Researcher: A methionine juts from a helix at the binding site of our target, a DUF1795 domain-containing protein from Coriobacteriaceae.

The target sequence is MDTTMIVSVDDVRLAVPADFRPMNSDEISGHYGSFKLNEAFIQDADRAYLAIQFGEQALGQDGVTQRIDECERVYRRMSPGFVMGEKRLYTGGDAETAALSFKSNALDRDLLNMLAISSMAGKELFLLLTCNIEDAQRYIPIFTAMVESLRLESTDC

The starting minibinder is MNEILRKIEEMFKDEVDYSESEEDSLIFYYGDLVVRLLVPGDYLYIALDRKNNYNGFIEMIPLKDALEKAKEMLSKLFEENR

Predicted structure:
């Protein structure tokens, strides 16, 4: 059982393993090249990465399955060495969340990629956990627990 | 070719090293960056790879905002990687 910490991003809370640390701006730029990423974390020992991004557009809860299916089609076209894993739907709590997993290739390792798309009071949340494929037994439960921990903080002025 | 992708390609074709396009996709090559854009449905998807470094992240932009947001993102990206 991994120790967790509560991470707050905007009005959303989730439980992240405590051995993940925030990435600095140079690390985010070097790894993601992203300009709109809300938060990113790294587990240094395992070289595991967590990216968190909110959309500016409302996403209805019925739409998460459609979005995940479209993301699968996109990843099949964009990801080197793509091999589909599982798709899952998480219900209950403050949101409906659809998730998918897939293998991809990187230069020096094969990766497991785990994406969740959540509708949180109509707001889109994108959650991506990437790790070495060899570490799947550790990180699949971590990802599942993280998705299941998603909560809205509706009164935190 | 998708109209939004055609416009994005026209905006940046003289700035990037090379581009490739198909019906619903566009790829820019700029230094060690590979930028992939797809419009398979109601969203513009953008993935950024650096040479030999896959991170799995994609931007998902509703089509109504796609041109403005892509212009902003790509202009900043290319400026920062000159």
């Amino acid at each position: 059982m991994d120790t967790t910490m509560i991470v707050s991003v905007d009005d959303v809370r989730l439980a992240v393993p405590a051995d993940f640390r925030p990435m600095n701006s140079d690390e985010i730029s070097g790894h993601y090249g992203s300009f709109k990423l809300n938060e990113a974390f790294i587990q240094d020992a395992d070289r595991a990465y967590l990216a968190i991004q909110f959309g500016e557009q409302a996403l209805g809860q019925d739409g998460v399955t459609q979005r995940i299916d479209e993301c699968e089609r996109v990843y099949r076209r964009m990801s080197p060495g793509f091999v589909m894993g599982e798709k899952r739907l998480y219900t209950g709590g403050d949101a409906e969340t659809a998730a998918l997993s897939f293998k991809s290739n990187a230069l020096d390792r094969d990766l497991l990629n785990m994406l969740a798309i959540s509708s949180m009071a109509g707001k889109e949340l994108f959650l991506l956990l990437t790790c070495n494929i060899e570490d799947a037994q550790r990180y699949i439960p971590i990802f599942t627990a993280m998705v299941e921990s998603l909560r809205l903080e509706s009164t935190d002025c | 070719m998708n109209e939004i992708l055609r416009k994005i390609e026209e905006m940046f074709k003289d700035e990037v090293d090379y581009s490739e396009s198909e019906e619903d996709s566009l790829i820019f090559y700029y230094g060690d960056l590979v930028v992939r854009l797809l419009v398979p449905g109601d969203y513009l998807y953008i993935a950024l790879d650096r040479k030999n470094n896959y991170n799995g992240f994609i931007e998902m932009i509703p089509l109504k905002d796609a041109l403005e947001k892509a212009k902003e993102m790509l202009s900043k990206l290319f400026e920062e990687n000159r």

How are mutations in the binder judged?

Modeller: Each mutant is compared with the best design so far. The structures, and every verdict on whether binding rises, falls or holds, are computed rather than measured.

Researcher: What does Asp42Tyr+Phe57Leu do? Both sit in loops, Asp42 grazing target Glu70 and Phe57 nestling among target Tyr32, Leu37, Gln53 and Phe126.

Modeller: It is predicted to impair binding greatly. Tyr42 gains a backbone hydrogen bond to target Gln57, but Leu57 keeps only target Tyr32. Leucine may underfill the space the ring occupies.

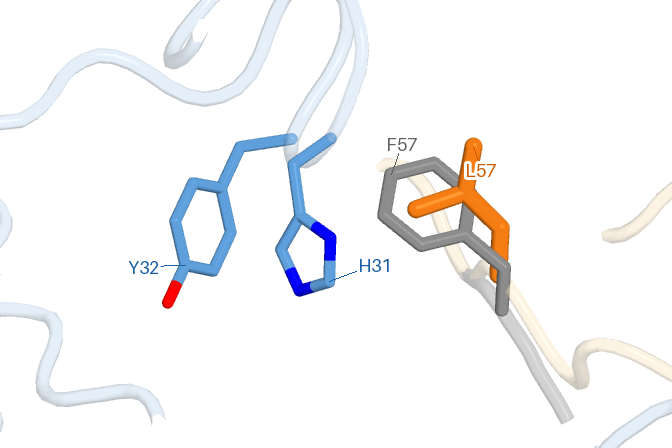
Phe57Leu near target His31 and Tyr32, with the old binder laid onto the new pose, the old side chain gray, the new orange and target residues blue. Throughout, dashed lines are the polar contacts of just the one model drawn; only those that persist from model to model count as bonds in the text.

Researcher: And Gly56Gln+Met73Gln? The loop glycine's backbone hydrogen-bonds to target Tyr75, and the helical methionine rests on target Phe35.

Modeller: This pair is predicted to impair binding. Both interactions go, and the glutamines merely brush the target. The loop may need glycine's small size, and target Phe35 probably prefers a nonpolar neighbour.

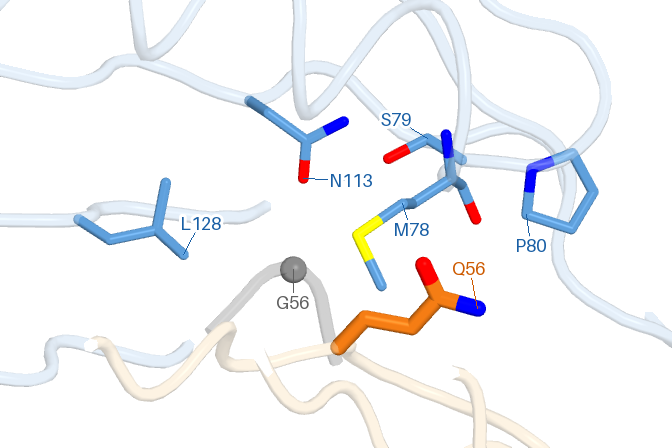
Gly56Gln near target Met78, Ser79, Pro80 and Leu128.

Researcher: Binder Asp24, in a loop, forms a salt bridge with target Arg77, while Pro62, in a binder strand, touches target Gln57. What about Asp24Ser+Pro62Phe?

Modeller: The prediction is impaired binding. Ser24 hydrogen-bonds to the arginine, and Phe62 hardly reaches the glutamine. Giving up the charge pair is a plausible cost.

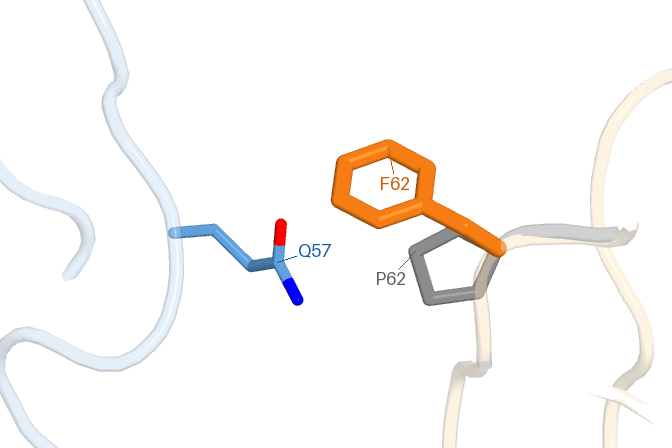
Pro62Phe beside target Gln57, with the old binder laid onto the new pose.

Researcher: Ile46Met+Pro62Asp changes that same proline and a strand isoleucine that skims target Met78. How does it fare?

Modeller: It is predicted to improve binding and becomes the best design so far. Met46 still only skims target Met78, and Asp62 has no stable partner, so their own contacts don't explain it. The binder may settle differently: its Phe57 and Glu59 now reach target Ser34, and its Met60 meets target Gln57, though some packing elsewhere is lost.

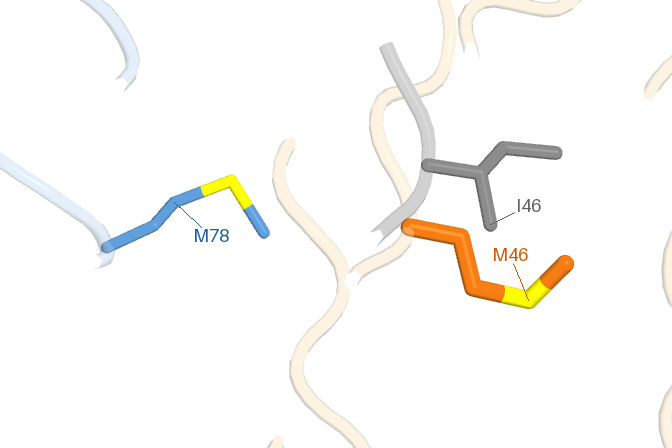
Ile46Met beside target Met78.

Researcher: With both carried forward, what about Phe57Leu+Ile58Tyr? Phe57 occupies the pocket around target Tyr32 and Phe126, and its loop neighbour Ile58 lies against target Val74, Tyr75 and Met78.

Modeller: That is predicted to impair binding. Leu57 stays in the pocket but loses target Ser34 and Gln53, while Tyr58 loses target Met78. A poorer shape match at either position could be responsible.

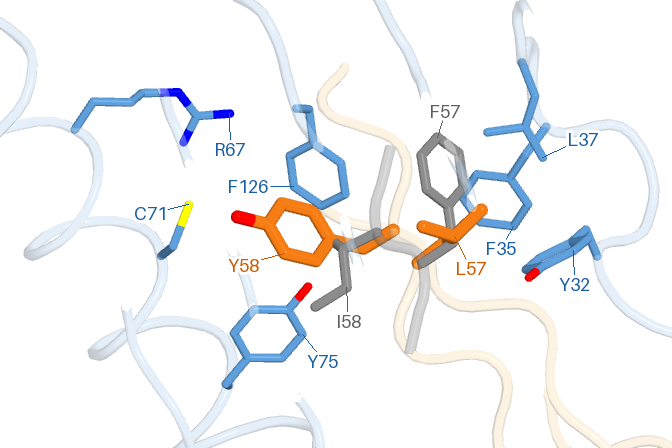
Phe57Leu+Ile58Tyr among target Tyr32, Phe35, Leu37, Tyr75 and Phe126.

Researcher: Asn53Gln+Ile58Asp alters that isoleucine again, along with a loop asparagine hydrogen-bonded to target His31. What happens?

Modeller: Binding is predicted to be severely impaired. No reliable bound arrangement emerges, so new contacts can't be described. Pressing a carboxylate against a hydrophobic patch probably strips away its water without offering a partner.

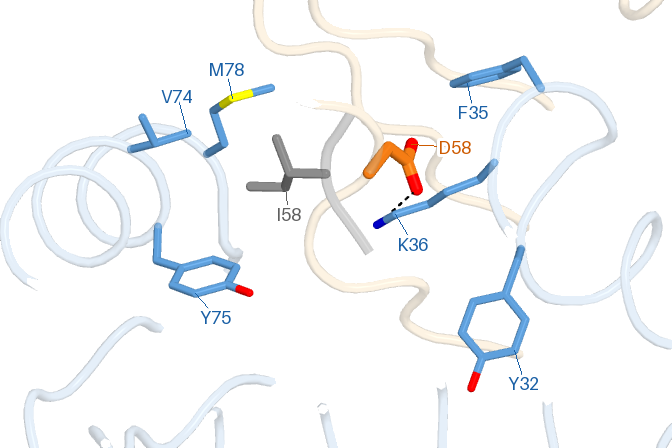
Ile58Asp with target Tyr32, Phe35, Val74, Tyr75 and Met78.

Researcher: What of Asn53Leu+Asn55Gln? Both loop asparagines hydrogen-bond to target His31, Asn55 to its backbone while also touching target Tyr32.

Modeller: They are predicted to impair binding sharply. Leu53 loses the hydrogen bond, and Gln55 keeps its own but leaves target Tyr32. This stretch seems suited to short polar side chains.

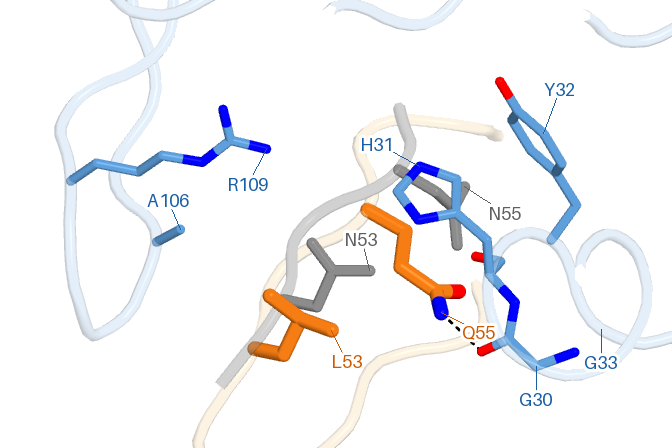
Asn53Leu+Asn55Gln near target His31, Tyr32 and Ala106.

Researcher: Tyr45Trp+Arg50Glu falls within one strand. Tyr45 hydrogen-bonds to target Glu70 and touches target Val74 and Met78, while Arg50 bonds to the backbone of target Gly30. The result?

Modeller: A large predicted impairment of binding. Trp45 keeps the hydrogen bond and trades target Met78 for Cys71, while Glu50 makes no lasting contact. Glutamate cannot donate a hydrogen bond to a backbone carbonyl, which may matter, as may tryptophan's bulk.

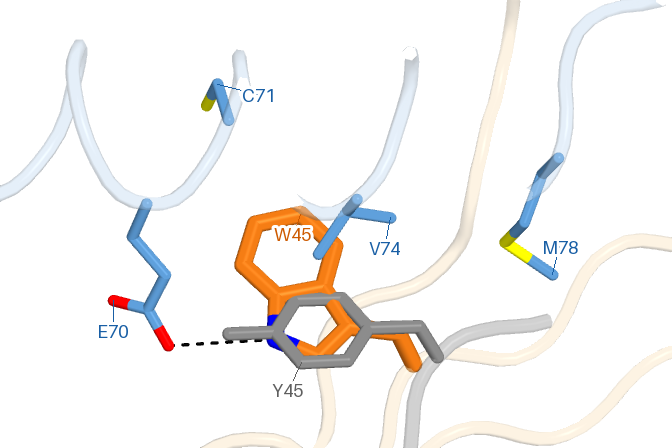
Tyr45Trp against target Glu70, Cys71, Val74 and Met78.

Researcher: And Met46Gln+Met60Ser? Met46 lightly touches target Met78. Met60, in the next strand, lies against target Gln57 and Arg67, with a backbone hydrogen bond to the former.

Modeller: These are predicted to impair binding drastically, and the binder cannot be placed with confidence. Replacing both methionines with polar residues may weaken packing at the interface or within the binder.

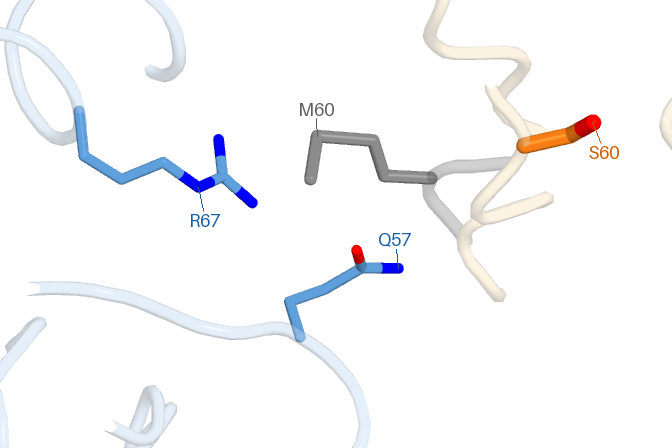
Met60Ser near target Gln57 and Arg67, with the mutant laid onto the earlier design's pose.

Researcher: What about Met46Gln+Arg50Ala, at the positions facing target Met78 and Gly30 respectively?

Modeller: This mutant is predicted to impair binding greatly. Gln46 retains the glancing contact, but Ala50 has no steady partner. The missing arginine hydrogen bond is a likely contributor, though a cost from the glutamine cannot be excluded.

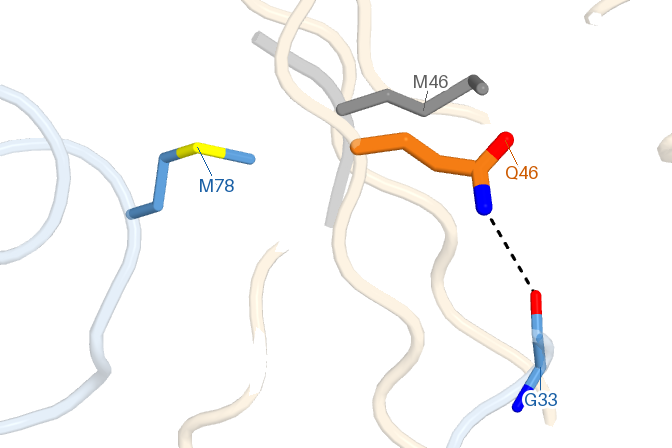
Met46Gln with target Gly33 and Met78.

Researcher: How about Tyr54Val+Ile58Leu? The loop tyrosine hydrogen-bonds to target Ser79 and spreads over target Pro80, Phe102, Ser104, Leu111 and Asn113. Ile58 covers target Val74, Tyr75 and Met78.

Modeller: The pair is predicted to improve binding, making this the best design so far. Val54 touches just target Pro80 and Ala106, and Leu58 keeps isoleucine's partners. Binder Leu48 gains target Ser34 and Phe35, and binder Asn53 bonds to the backbone of target His31. The loop may seat better overall, but neither mutation can be credited alone.

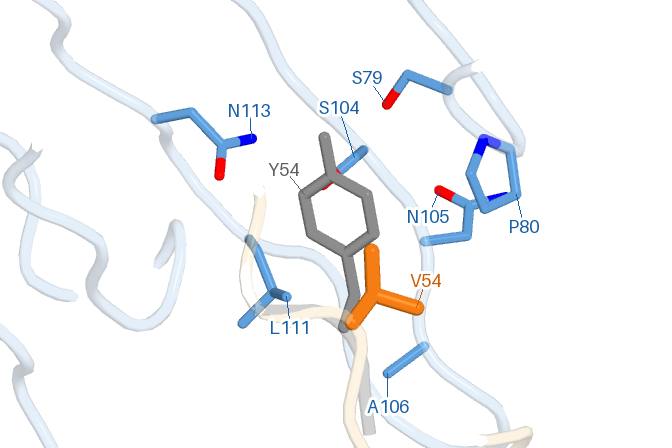
Tyr54Val near target Ser79, Pro80, Ser104, Ala106 and Leu111.

Researcher: Keeping those too, what does Asp24Glu+Arg36His do? Asp24 pairs with target Arg77, and Arg36, in a binder strand, leans on target Met78.

Modeller: It is predicted to impair binding severely. His36 still meets the methionine, but Glu24 loses the salt bridge, and binder Glu22 and Ser25 engage the arginine instead. Binder Leu38 leaves target Val74 and Met78, suggesting that this edge shifts at the expense of hydrophobic packing.

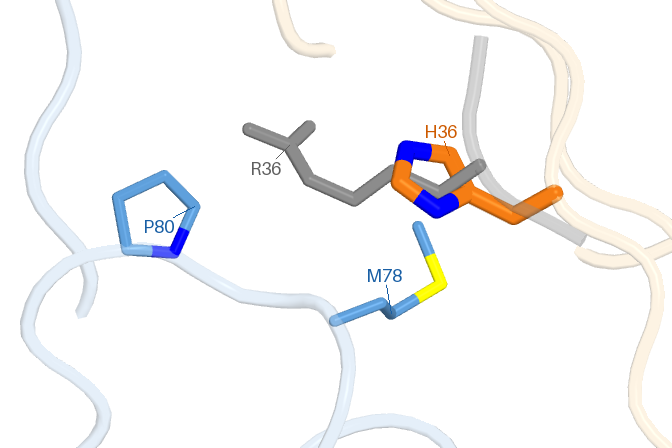
Arg36His beside target Met78 and Pro80.

Researcher: Binder Phe57 now contacts target Tyr32, Phe35, Leu37, Ala51, Gln53, Phe126 and Leu128, and the binder's helical Leu77 touches target Gly33. What about Phe57Gln+Leu77Gln?

Modeller: Predicted binding is heavily impaired, with no trustworthy pose. Polar amides are probably poor substitutes here, especially in the largely hydrophobic pocket.

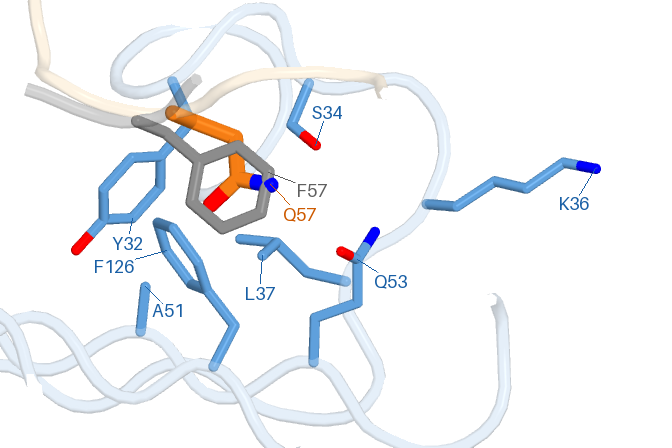
Phe57Gln with target Tyr32, Leu37, Ala51, Gln53 and Phe126.

Researcher: Met46Ile+Lys69Asn restores the original isoleucine. Met46 only grazes target Phe35 and Met78, as the binder's helical Lys69 does target Glu56. What follows?

Modeller: The mutations are predicted to impair binding greatly. Neither new residue holds a contact, and binder Phe57 loses target Ala51 and Leu128. The faint direct contacts hardly explain this, so an indirect effect on seating seems possible.

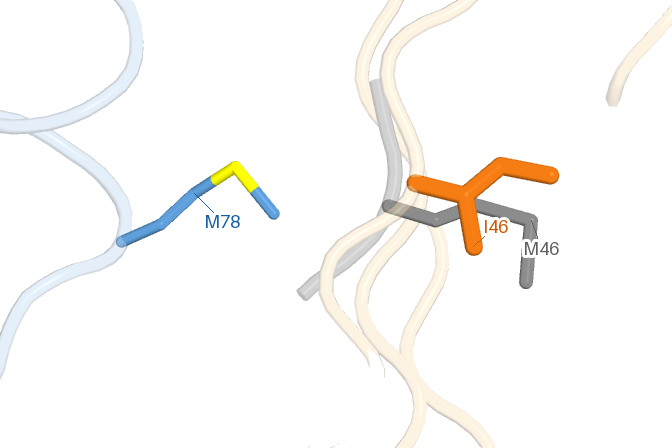
Met46Ile near target Met78.

Researcher: And Arg50Asn+Glu80Thr? Arg50 hydrogen-bonds to the backbone of target Gly30, and Glu80, on the binder's helix, to target Ser29.

Modeller: Binding is predicted to be strongly impaired. Both hydrogen bonds disappear, presumably because the shorter side chains cannot span the gaps.

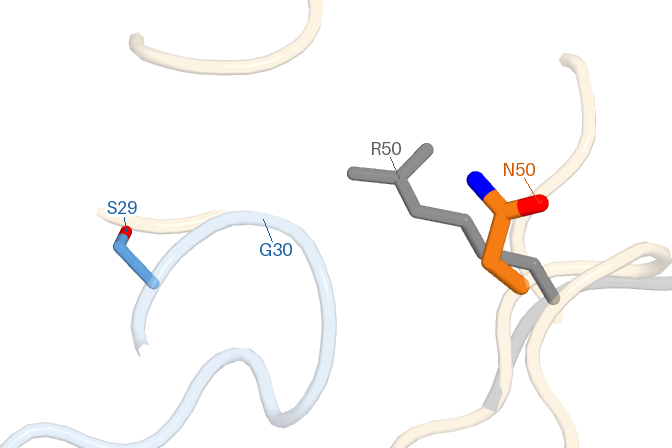
Arg50Asn near target Ser29 and Gly30.

Researcher: What of Asn55Thr+Glu59Met? Asn55 bonds to the backbone of target His31. Binder Glu59, in a strand, bonds to target Gln53 and lies against target Phe35.

Modeller: This is predicted to impair binding substantially. Both replacements keep the packing but lose the hydrogen bonds, and binder Met60 parts from target Gln57. Packing alone apparently cannot replace those polar links.

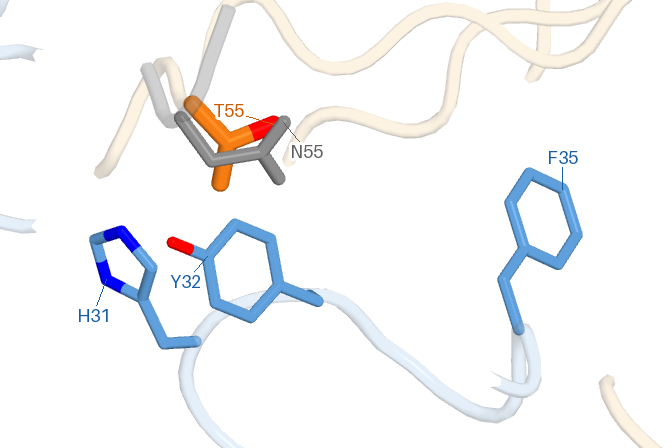
Asn55Thr with target His31, Tyr32 and Phe35.

Researcher: Asn53Gly+Val54Tyr brings the tyrosine back. Asn53 bonds to both backbone and side chain of target His31, and Val54 touches target Pro80 and Ala106. How does it do?

Modeller: It is predicted to impair binding greatly. Tyr54 recovers its bond to target Ser79 and broad packing, but Gly53 lets go of the histidine. Losing that anchor, or loosening the loop, may outweigh anything tyrosine adds.

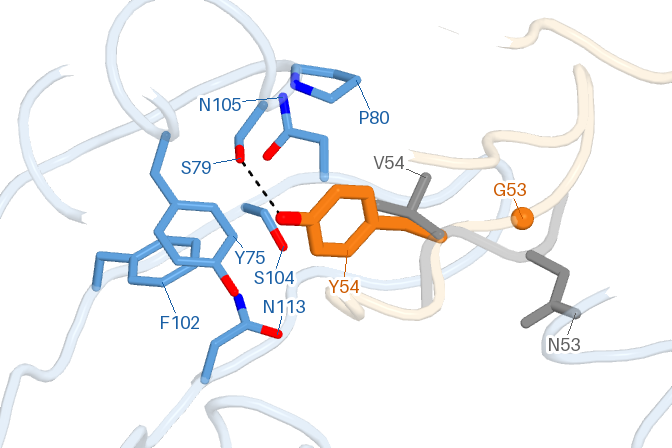
Asn53Gly+Val54Tyr near target Ser79, Pro80, Phe102 and Ser104.

Researcher: And Lys51Trp+Asn53Gln, changing that same asparagine and a loop lysine that brushes target Leu107?

Modeller: The prediction is severely impaired binding. Trp51 adds no real packing, and Gln53 scarcely meets target His31. One extra methylene may misplace the amide, although that mutation is never seen alone.

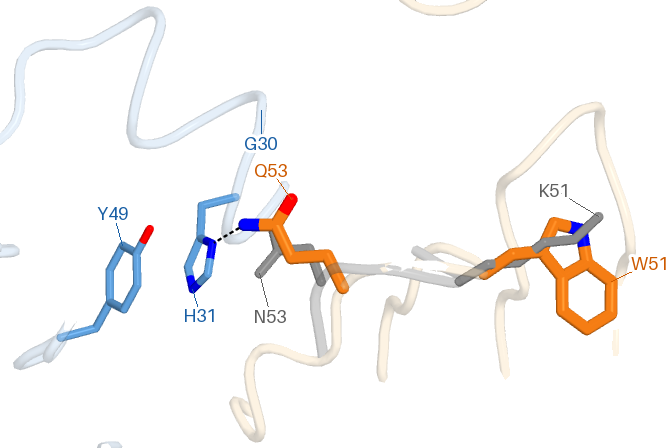
Lys51Trp+Asn53Gln with target Gly30, His31 and Tyr49.

Researcher: What about Leu58Phe+Met73Lys? Leu58 covers target Val74, Tyr75 and Met78. Binder Met73 rests on target Phe35 and makes a backbone hydrogen bond to target Ser34.

Modeller: They are predicted to impair binding sharply. Phe58 exchanges target Met78 for Cys71, and Lys73 makes no persistent contact. Like tyrosine earlier, the ring may fit this patch poorly, while a charged lysine seems a weak substitute for methionine.

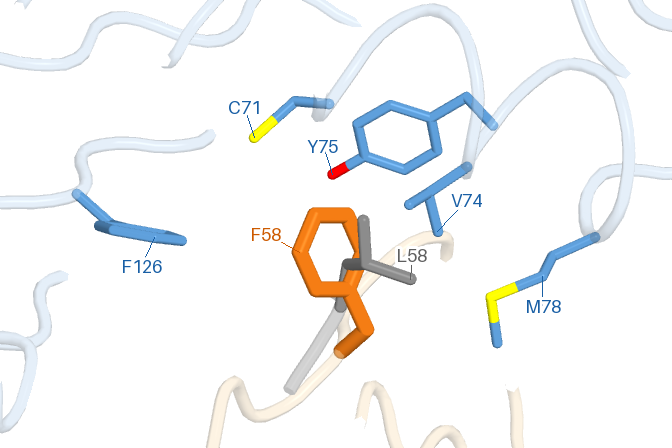
Leu58Phe among target Cys71, Val74, Tyr75, Met78 and Phe126.

Researcher: Which design is best overall?

Modeller: The one carrying Ile46Met+Tyr54Val+Ile58Leu+Pro62Asp. Together these are predicted to improve binding greatly over the start, with a confidently modelled interface.

Its sequence is MNEILRKIEEMFKDEVDYSESEEDSLIFYYGDLVVRLLVPGDYLYMALDRKNNVNGFLEMIDLKDALEKAKEMLSKLFEENR

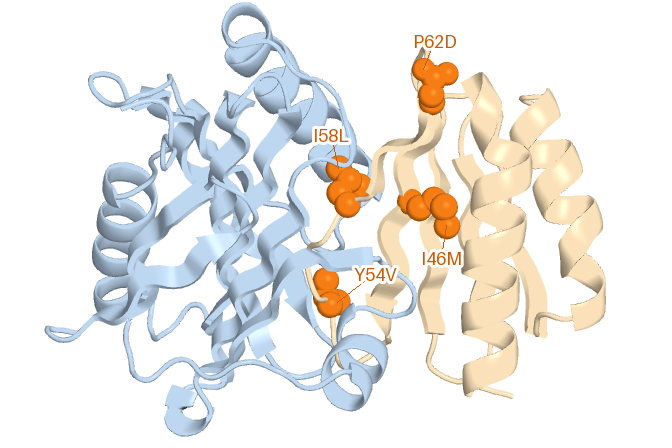
The final complex, with the target pale blue, the binder pale orange and side chains that differ from the start as orange spheres.

Researcher: So what does this target want from a binder?

Modeller: The mutations come in pairs, so preferences at single positions are inferences. The predictions favor a hydrophobic centre on the binder's loop: aromatic Phe57 in the pocket around target Tyr32 and Phe126, and aliphatic Leu58 against target Val74, Tyr75 and Met78. Alongside, they favor compact binder residues, Val54 and Gly56, and the short amides of Asn53 and Asn55 for hydrogen bonds to target His31.

Around that centre, they favor polar groups with suitable reach: binder Asp24, Tyr45, Arg50, Glu59 and Glu80, meeting target Arg77, Glu70, Gly30, Gln53 and Ser29 respectively. Binder Leu38, Met60 and Met73 supply nonpolar packing, and the binder's Met46 and Asp62 are favored together despite little direct contact.

They disfavor polar or charged residues in the hydrophobic centre, rings at binder position 58, and changes of length that break hydrogen bonds or the salt bridge. A larger side chain that touches more of the target does not necessarily improve predicted binding.